Interviewer: The target is a bacterial zinc-binding CMP/dCMP deaminase: MEPTMTNEDLELIETARSLIKKRFVEGRHHIAAALRTKSGKVFSGVHVEVYVGRITICGEAVAIGAAATAGDTDIETIVTVDETGRIVSPCGMCREMIADYSPDAQVIILKDKQPHTIKIAELLPFQYEQ

The starting binder is a nanobody, numbered sequentially along its chain: EVQLLESGGGEVQPGGSLRLSCAASGFEIRLYTMSWYRQAPGKQREWVSTIKLVGRTSYAESVKGRFTISRDNAKNTLYLQMSSLRAEDTAVYYCAAGVAYPDDDTDDVGPFVDYWGQGTLVTVKP

Predicted structure:
Amino acid sequence: MEPTMTNEDLELIETARSLIKKRFVEGRHHIAAALRTKSGKVFSGVHVEVYVGRITICGEAVAIGAAATAGDTDIETIVTVDETGRIVSPCGMCREMIADYSPDAQVIILKDKQPHTIKIAELLPFQYEQ
Amino acid sequence: EVQLLESGGGEVQPGGSLRLSCAASGFEIRLYTMSWYRQAPGKQREWVSTIKLVGRTSYAESVKGRFTISRDNAKNTLYLQMSSLRAEDTAVYYCAAGVAYPDDDTDDVGPFVDYWGQGTLVTVKP
């Protein structure tokens, strides 16, 4: 039984959407992420596109960086949206980053064009271990 | 399968009222940005109203104060209460759902809509 999206999850989506609507810059910022920690605090960030593409920073990484700066990195739920407000899945690097900070985190994704929560561990089957 | 079915259209005298309904199946409307659009004969489709995920609403300037968008998440149904109707409100009204948000002041939000209804005709008599 998949859990029903809570009002807090819907507000988190709207937070990310509001951020990217406000901060969109073609070629620079077209992805935003928002996360809610287990303490109830919300952190968010826009992706940072740079000319040297390999050092482009994902919106999830910016949001986690803000959470880390505040000393509150125990992620409950995270969501990422593109410049149209459409929910997108985190890239593989951001999946690793989310899992490393919060192995029990929930991620809001689209499945069959419907918003859906999933545990980060399900997005990293057979995750690399050292 | 996804379906949006509009109803409640018909003929009405100027100054009258109608309530449009849009019954959704195959998805939960609470998880989508829900909108009404309309298209008058010979004109481009235009945005009328939007209700966002946590209930915030917005309206086209031409309908502010006269139309009210609402939804009943338990019945999975979107509504448009129209009052003080005018001849210029004559159009086919479309229910729309998207996981992206529409531009509140544009006449072209089609790329942001995932599902469209078939429409219901509203005619305001002279």

Designer: However plausible, the structures and binding effects here are computed, not measured.

Interviewer: What is your verdict on p.Arg30Thr + p.Val54Asp in the binder: a help, a hindrance, or neither?

Designer: A predicted hindrance, so the starting design remains the parent sequence. Binder Arg30, in CDR1, hydrogen-bonds to the backbone of target Met5, while Val54, in CDR2, rests against Leu10 and Glu11 on a target helix. The variant has no reliable pose, but a carboxylate beside Glu11 may be repelled, and threonine may be too short to reach Met5.

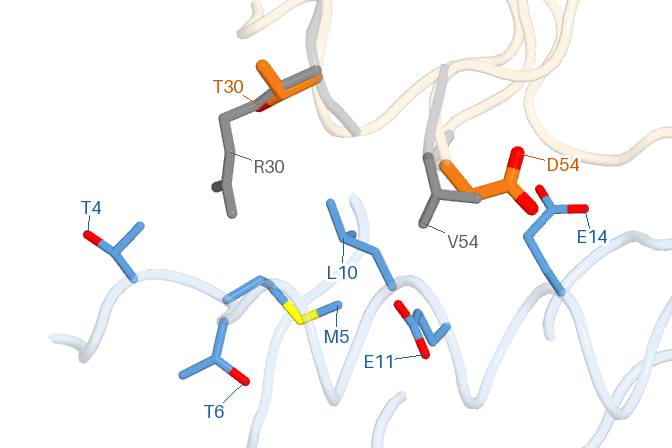
The changes p.Arg30Thr + p.Val54Asp are overlaid on the parent pose, with old side chains gray, new ones orange, and target residues, including Met5, Leu10 and Glu11, blue. Each close-up shows one of several predicted models, with close polar atoms joined by dashes; the text goes by what most predictions agree on, which may be fewer bonds.

Interviewer: Categorise the predicted effect of p.Lys52Tyr + p.Leu53Arg: affinity-enhancing, affinity-reducing, or affinity-neutral.

Designer: Affinity-reducing, as modelled, and the pair is dropped. In CDR2, Lys52 only grazes target Glu14, but Leu53 nestles against target Leu10, Ile13 and Glu14. The new side chains cannot be placed with confidence. My inference is that arginine's charge suits this largely greasy patch poorly, even with a glutamate nearby.

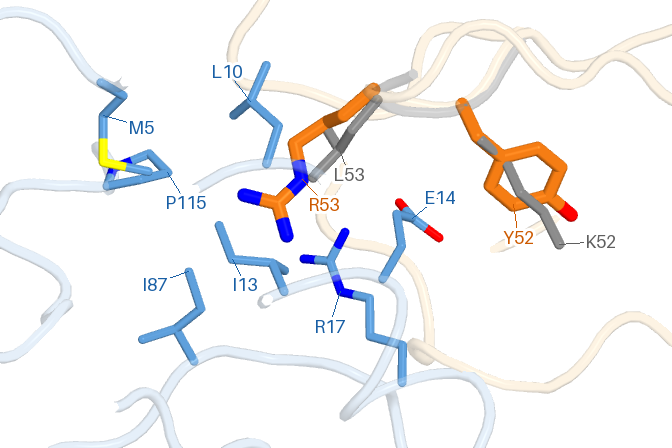
The changes p.Lys52Tyr + p.Leu53Arg are overlaid on the parent pose near target Leu10, Ile13, Glu14 and Arg17.

Interviewer: Would p.Lys52Arg + p.Val54Leu be expected to strengthen the binder's grip?

Designer: Yes, predicted binding strengthens, and this becomes the parent sequence. Leu54 keeps valine's contacts with target Leu10 and Glu11 and also reaches Asn7. Arg52 sits near target Lys21, an unpromising pairing of like charges, and binder Leu31 and Ala100 lose their respective contacts with target Gln114 and Thr84. Leucine's wider coverage of the helix may outweigh these costs, though neither change is tested alone.

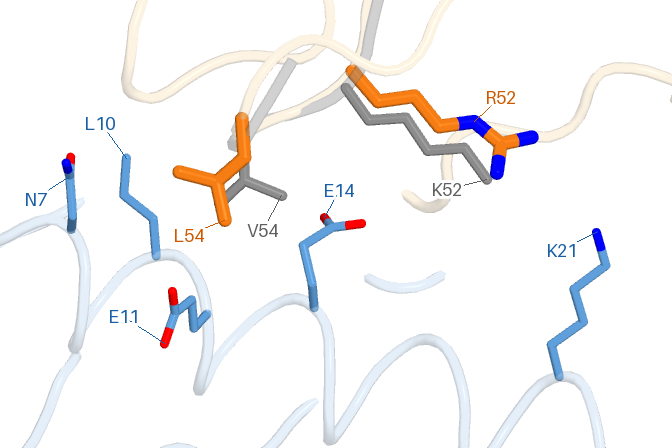
The changes p.Lys52Arg + p.Val54Leu appear with target Asn7, Leu10, Glu11, Glu14 and Lys21.

Interviewer: Is the p.Leu53Asn + p.Leu54Thr variant predicted to bind less well than the parent sequence?

Designer: Yes, much weaker binding is predicted, so both leucines stay. Together they cover target Asn7, Leu10, Glu11, Ile13 and Glu14. No dependable pose emerges for their polar replacements, which probably shield the helix's hydrophobic face less well and cost more to pull out of water.

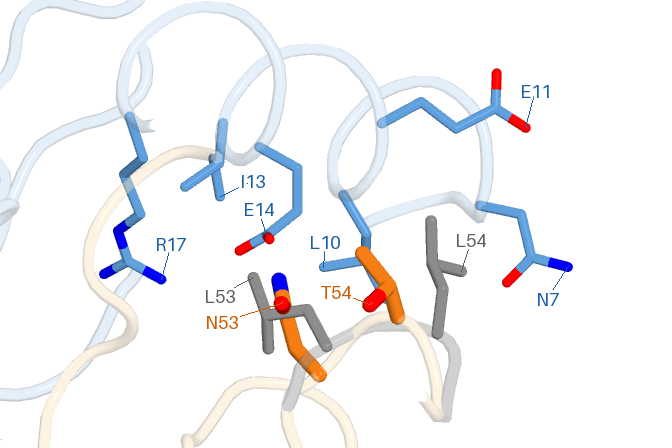
The changes p.Leu53Asn + p.Leu54Thr are overlaid on the parent pose beside target Asn7, Leu10, Glu11 and Ile13.

Interviewer: Evaluate the effect of p.Leu54Ile + p.Phe112Trp on modelled affinity.

Designer: Computed affinity decreases, and neither change is kept. Ile54 still touches target Leu10 and Glu11 but trades Asn7 for Glu14. In CDR3, Trp112 leans on target Thr84 as phenylalanine does, and elsewhere binder Leu31 regains target Gln114. Isoleucine branches nearer the backbone and may fit the helix less well, although tryptophan's bulk could also be responsible.

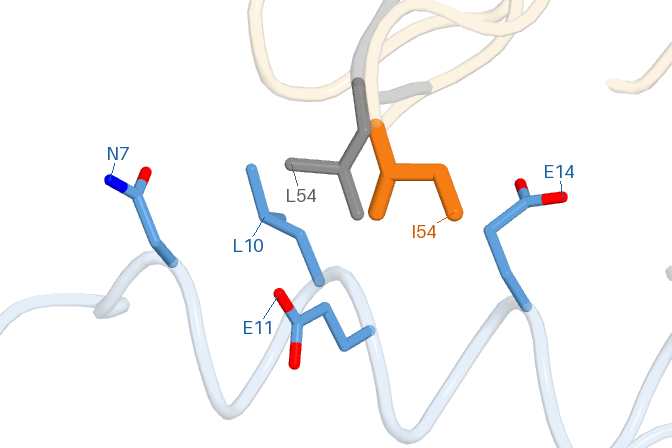
The change p.Leu54Ile appears with target Asn7, Leu10, Glu11 and Glu14.

Interviewer: Does p.Gly98Asp + p.Asp108Glu weaken computed binding?

Designer: Yes, it is predicted to, so the parent sequence stands. Neither CDR3 position has a consistent contact with the target before or after, so the contacts do not explain the loss.

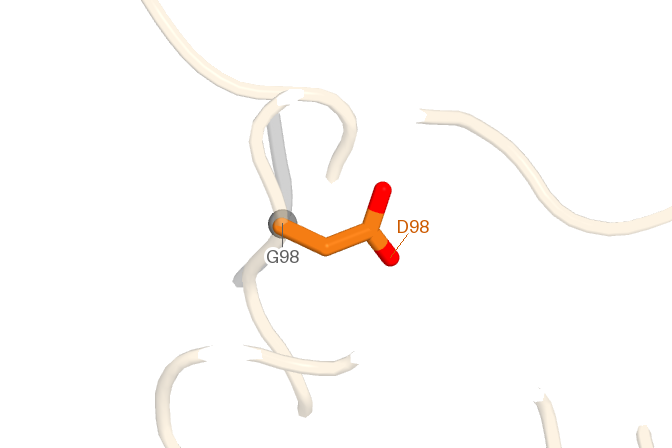
The change p.Gly98Asp is shown with no target residue near enough to draw.

Interviewer: Is p.Gly98Thr + p.Tyr101Asp a help, a hindrance, or neither?

Designer: A help, by the predictions, and both changes join the parent sequence. Like the tyrosine, Asp101 lies against target Arg17 and Lys21 and forms a backbone-to-backbone hydrogen bond with Thr84. It adds a salt bridge to Lys21, although it also approaches the negative Glu14. Thr98 brushes target Arg86, where glycine has no lasting contact.

Elsewhere, binder Arg56 gains a salt bridge to target Glu14, Ala100 returns to target Thr84, and the Phe112 backbone hydrogen-bonds to target Arg86. Better charge pairing and a better seated loop may both contribute.

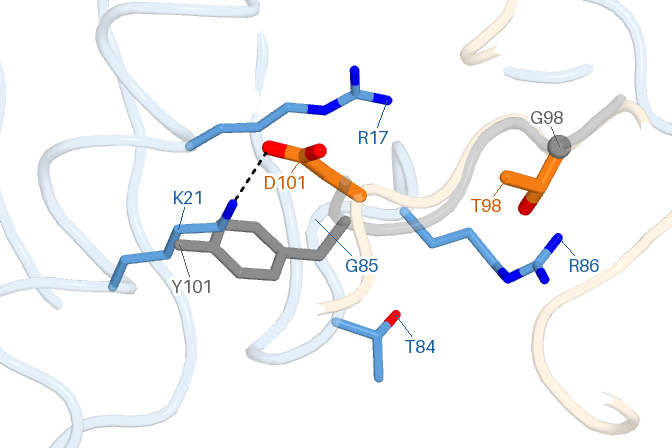
The changes p.Gly98Thr + p.Tyr101Asp appear with target Arg17, Lys21, Thr84 and Arg86.

Interviewer: How would you categorise p.Leu54Gly + p.Ala100Leu?

Designer: Strongly affinity-reducing in the model, so it is set aside. The variant's placement is uncertain, but glycine removes the side chain covering target Asn7, Leu10 and Glu11. Leucine may also crowd the spot where the small Ala100 meets target Thr84 and Arg86. Either could account for the loss.

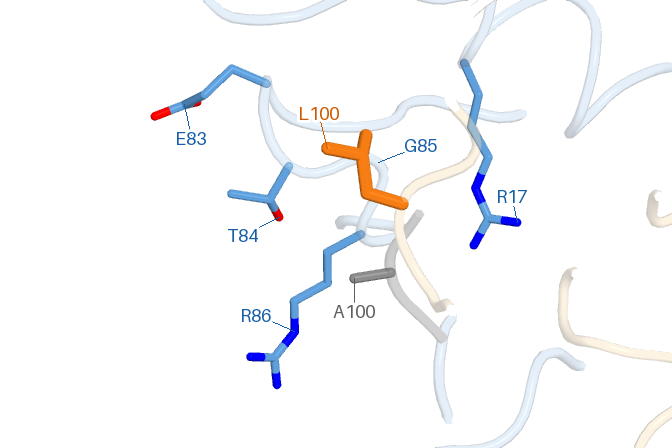
The change p.Ala100Leu appears with target Arg17, Thr84, Gly85 and Arg86.

Interviewer: Would p.Thr33Glu + p.Val99Asp be expected to tighten the grip?

Designer: No, the predicted grip is far weaker, and the parent sequence stays. Binder Thr33 just reaches target Arg17, while Val99 hydrogen-bonds to that arginine through its backbone and sits against target Arg86, Leu110 and Pro115. Acids near arginines might look attractive, yet no convincing pose results. I suspect that burying aspartate against Leu110 and Pro115 is costly.

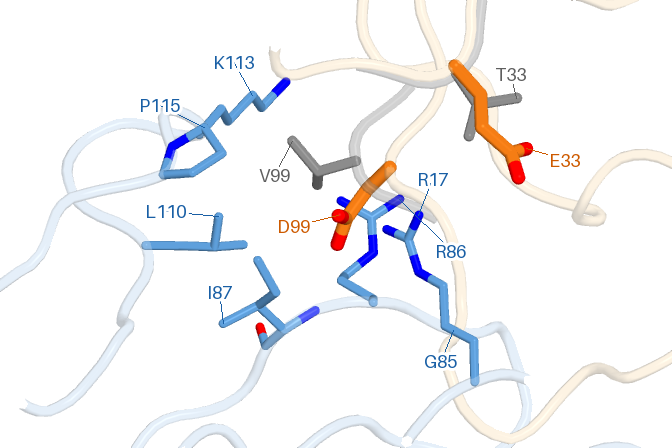
The changes p.Thr33Glu + p.Val99Asp are overlaid on the parent pose near target Arg17, Arg86, Leu110 and Pro115.

Interviewer: Is weaker binding predicted for p.Leu54Thr + p.Tyr115Trp?

Designer: Yes, far weaker binding is expected, and neither change carries forward. Binder Tyr115 only skims the target stretch from Asp112 to Gln114, whereas Leu54 lies against the helix. Threonine may again cover Asn7, Leu10 and Glu11 poorly, but the pose is unresolved and the tryptophan could share the blame.

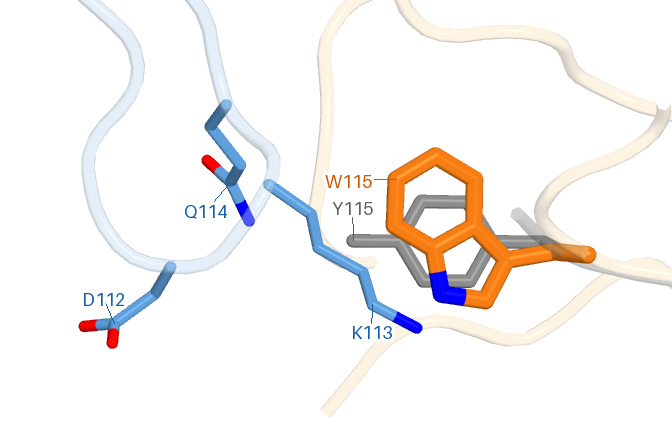
The change p.Tyr115Trp is overlaid on the parent pose beside target Asp112, Lys113 and Gln114.

Interviewer: Evaluate p.Tyr32Leu + p.Phe112Tyr.

Designer: There is no discernible effect on predicted affinity, so the parent sequence is unchanged. In CDR1, Leu32 keeps contact with target Gln114 but gives up Pro115 and tyrosine's hydrogen bond to the Lys113 backbone. Binder Tyr112 still meets target Thr84, without the backbone bond to Arg86. Among other shifts, a backbone bond to target Gln114 passes from binder Gly26 to Glu28. This part of the interface seems able to rearrange, though the changes might offset each other.

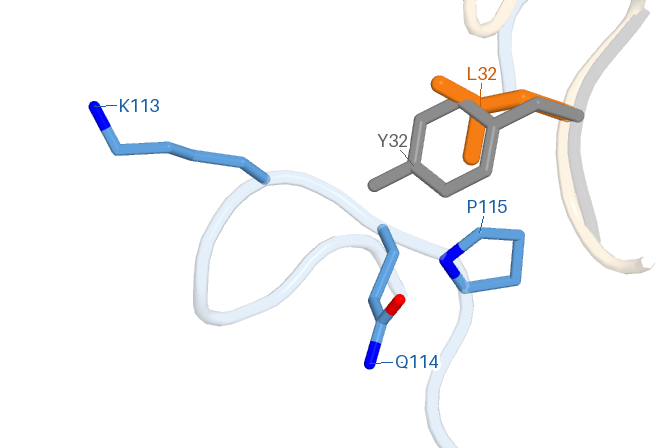
The change p.Tyr32Leu appears with target Lys113, Gln114 and Pro115.

Interviewer: Does p.Val99Asp + p.Asp101Tyr weaken modelled binding?

Designer: Yes, severely in the predictions, and it is discarded. There is no trustworthy pose to inspect. Restoring Tyr101 removes the charge that pairs with target Lys21, but earlier parent sequences manage with that tyrosine. Suspicion therefore falls more on Asp99, which again replaces a nonpolar contact with target Leu110 and Pro115.

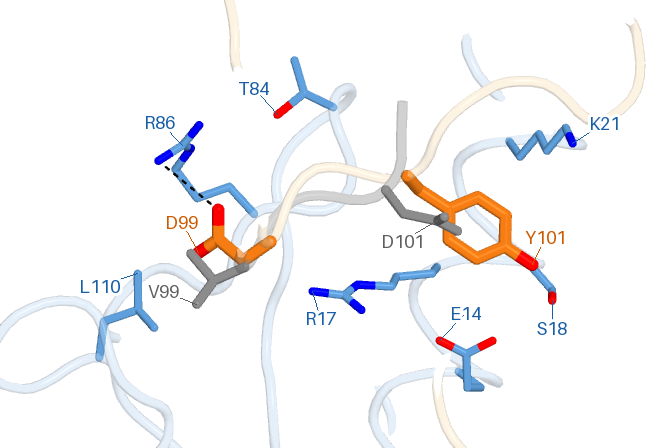
The changes p.Val99Asp + p.Asp101Tyr appear with target Arg17, Lys21, Thr84, Arg86 and Leu110.

Interviewer: Could you give me your verdict on p.Leu53Asp + p.Leu54Asn?

Designer: A large hindrance to modelled binding, so the leucines remain. The variant finds no well-defined position. Both replacements resemble leucine in shape but are polar, which suggests that target Leu10 and Ile13 need hydrophobic partners. Asp53 may also be repelled by target Glu14.

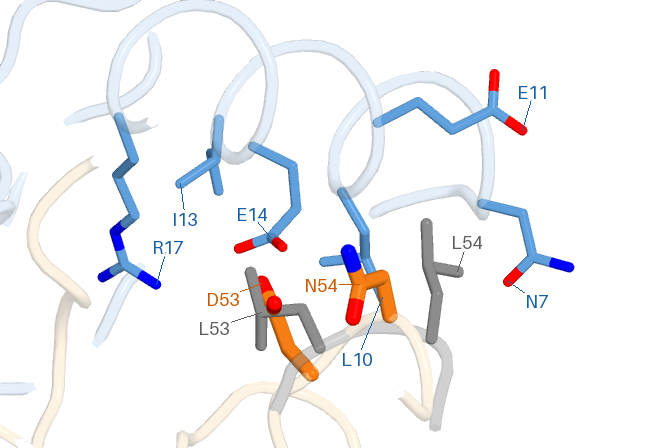
The changes p.Leu53Asp + p.Leu54Asn are overlaid on the parent pose near target Leu10, Glu11, Ile13 and Glu14.

Interviewer: Categorise p.Val99Ala + p.Phe112Tyr: enhancing, reducing, or neutral.

Designer: Affinity-enhancing, as computed, and it becomes the parent sequence. Ala99 retains the backbone bond to target Arg17 and the contact with Leu110, while shedding valine's contacts with Arg86 and Pro115. Tyr112, like phenylalanine, rests on target Thr84 and bonds through its backbone to Arg86. No new contact explains the gain. A smaller nonpolar residue at 99 might let the loop settle more comfortably, but the tyrosine could contribute too.

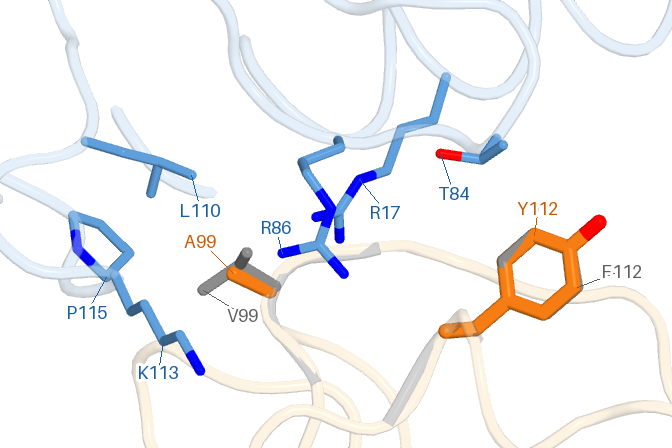
The changes p.Val99Ala + p.Phe112Tyr appear with target Arg17, Thr84, Arg86, Leu110 and Pro115.

Interviewer: Would p.Gly26Ala + p.Leu54Tyr be expected to strengthen the grip?

Designer: No, it greatly weakens the predicted grip and is not kept. Ala26 preserves glycine's backbone bond to target Gln114. Tyr54, however, leaves target Asn7, Leu10 and Glu11 for Glu14, and neighbouring Leu53 loses target Ile13 and Glu14. Binder Tyr115 gains a hydrogen bond to the target's Asp112 backbone, apparently too little to compensate. The bulky ring at 54 plausibly unseats CDR2 from the helix.

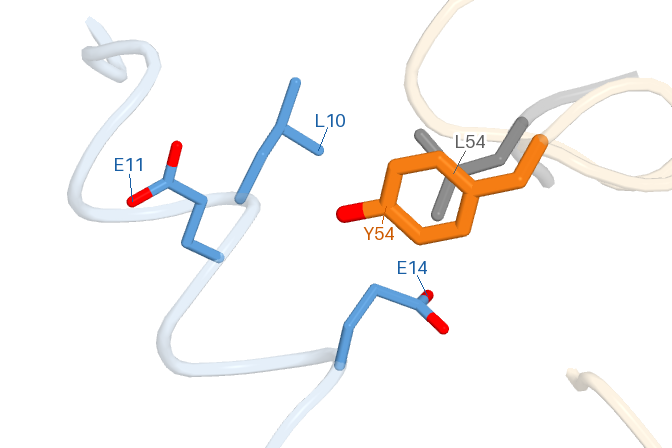
The change p.Leu54Tyr appears with target Leu10, Glu11 and Glu14, with the parent binder overlaid on the variant's pose.

Interviewer: Is the p.Ile29Val + p.Val109Ala variant predicted to bind less well?

Designer: No, comparable binding is expected, and the parent sequence is retained. Neither position, in CDR1 and CDR3 respectively, engages the target steadily with either side chain, which is consistent with trimming them making little difference.

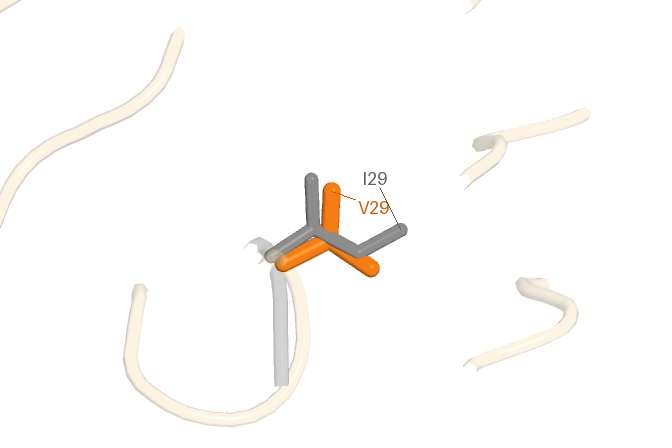
The change p.Ile29Val is shown with no target residue close enough to include.

Interviewer: Which design comes out best overall?

Designer: The one carrying p.Lys52Arg + p.Val54Leu + p.Gly98Thr + p.Val99Ala + p.Tyr101Asp + p.Phe112Tyr. It is predicted to bind far better than the start, with a confidently modelled interface. Its sequence is: EVQLLESGGGEVQPGGSLRLSCAASGFEIRLYTMSWYRQAPGKQREWVSTIRLLGRTSYAESVKGRFTISRDNAKNTLYLQMSSLRAEDTAVYYCAATAADPDDDTDDVGPYVDYWGQGTLVTVKP

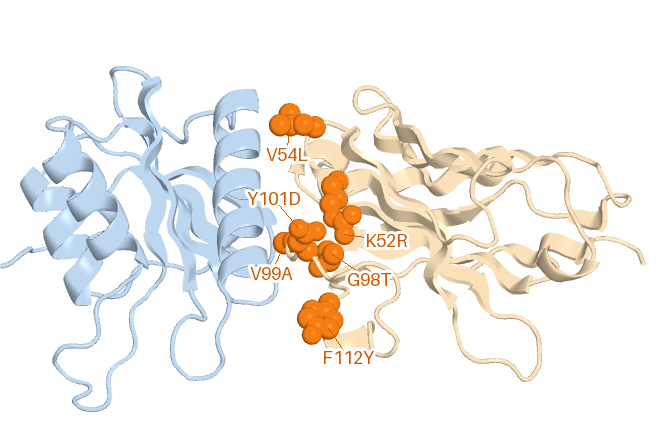
The whole final complex has the target in pale blue, the binder in pale orange, and side chains that differ from the start as orange spheres.

Interviewer: What does this target want from a binder?

Designer: The predictions favor leucines at binder positions 53 and 54, covering the target helix around Leu10 and Ile13. In CDR3 they favor small nonpolar residues, with Ala99 against target Leu110 and Ala100 against target Thr84 and Arg86, plus an aromatic ring at 112 on that same threonine. The backbones of binder residues 99, 101 and 112 hydrogen-bond to target Arg17, Thr84 and Arg86, respectively.

Around these, the favored design pairs binder Asp101 with target Lys21, Arg56 with target Glu14, and Asp114 with target Arg86, while CDR1 holds target Met5 and the stretch from Lys113 to Pro115.

Because the changes come in pairs, individual preferences are inferences. Still, the predictions argue against polar or charged residues at 53 and 54, against glycine, isoleucine or tyrosine at 54, and against aspartate at 99. More tentatively, they disfavor aspartate at 98 and extra bulk at 100.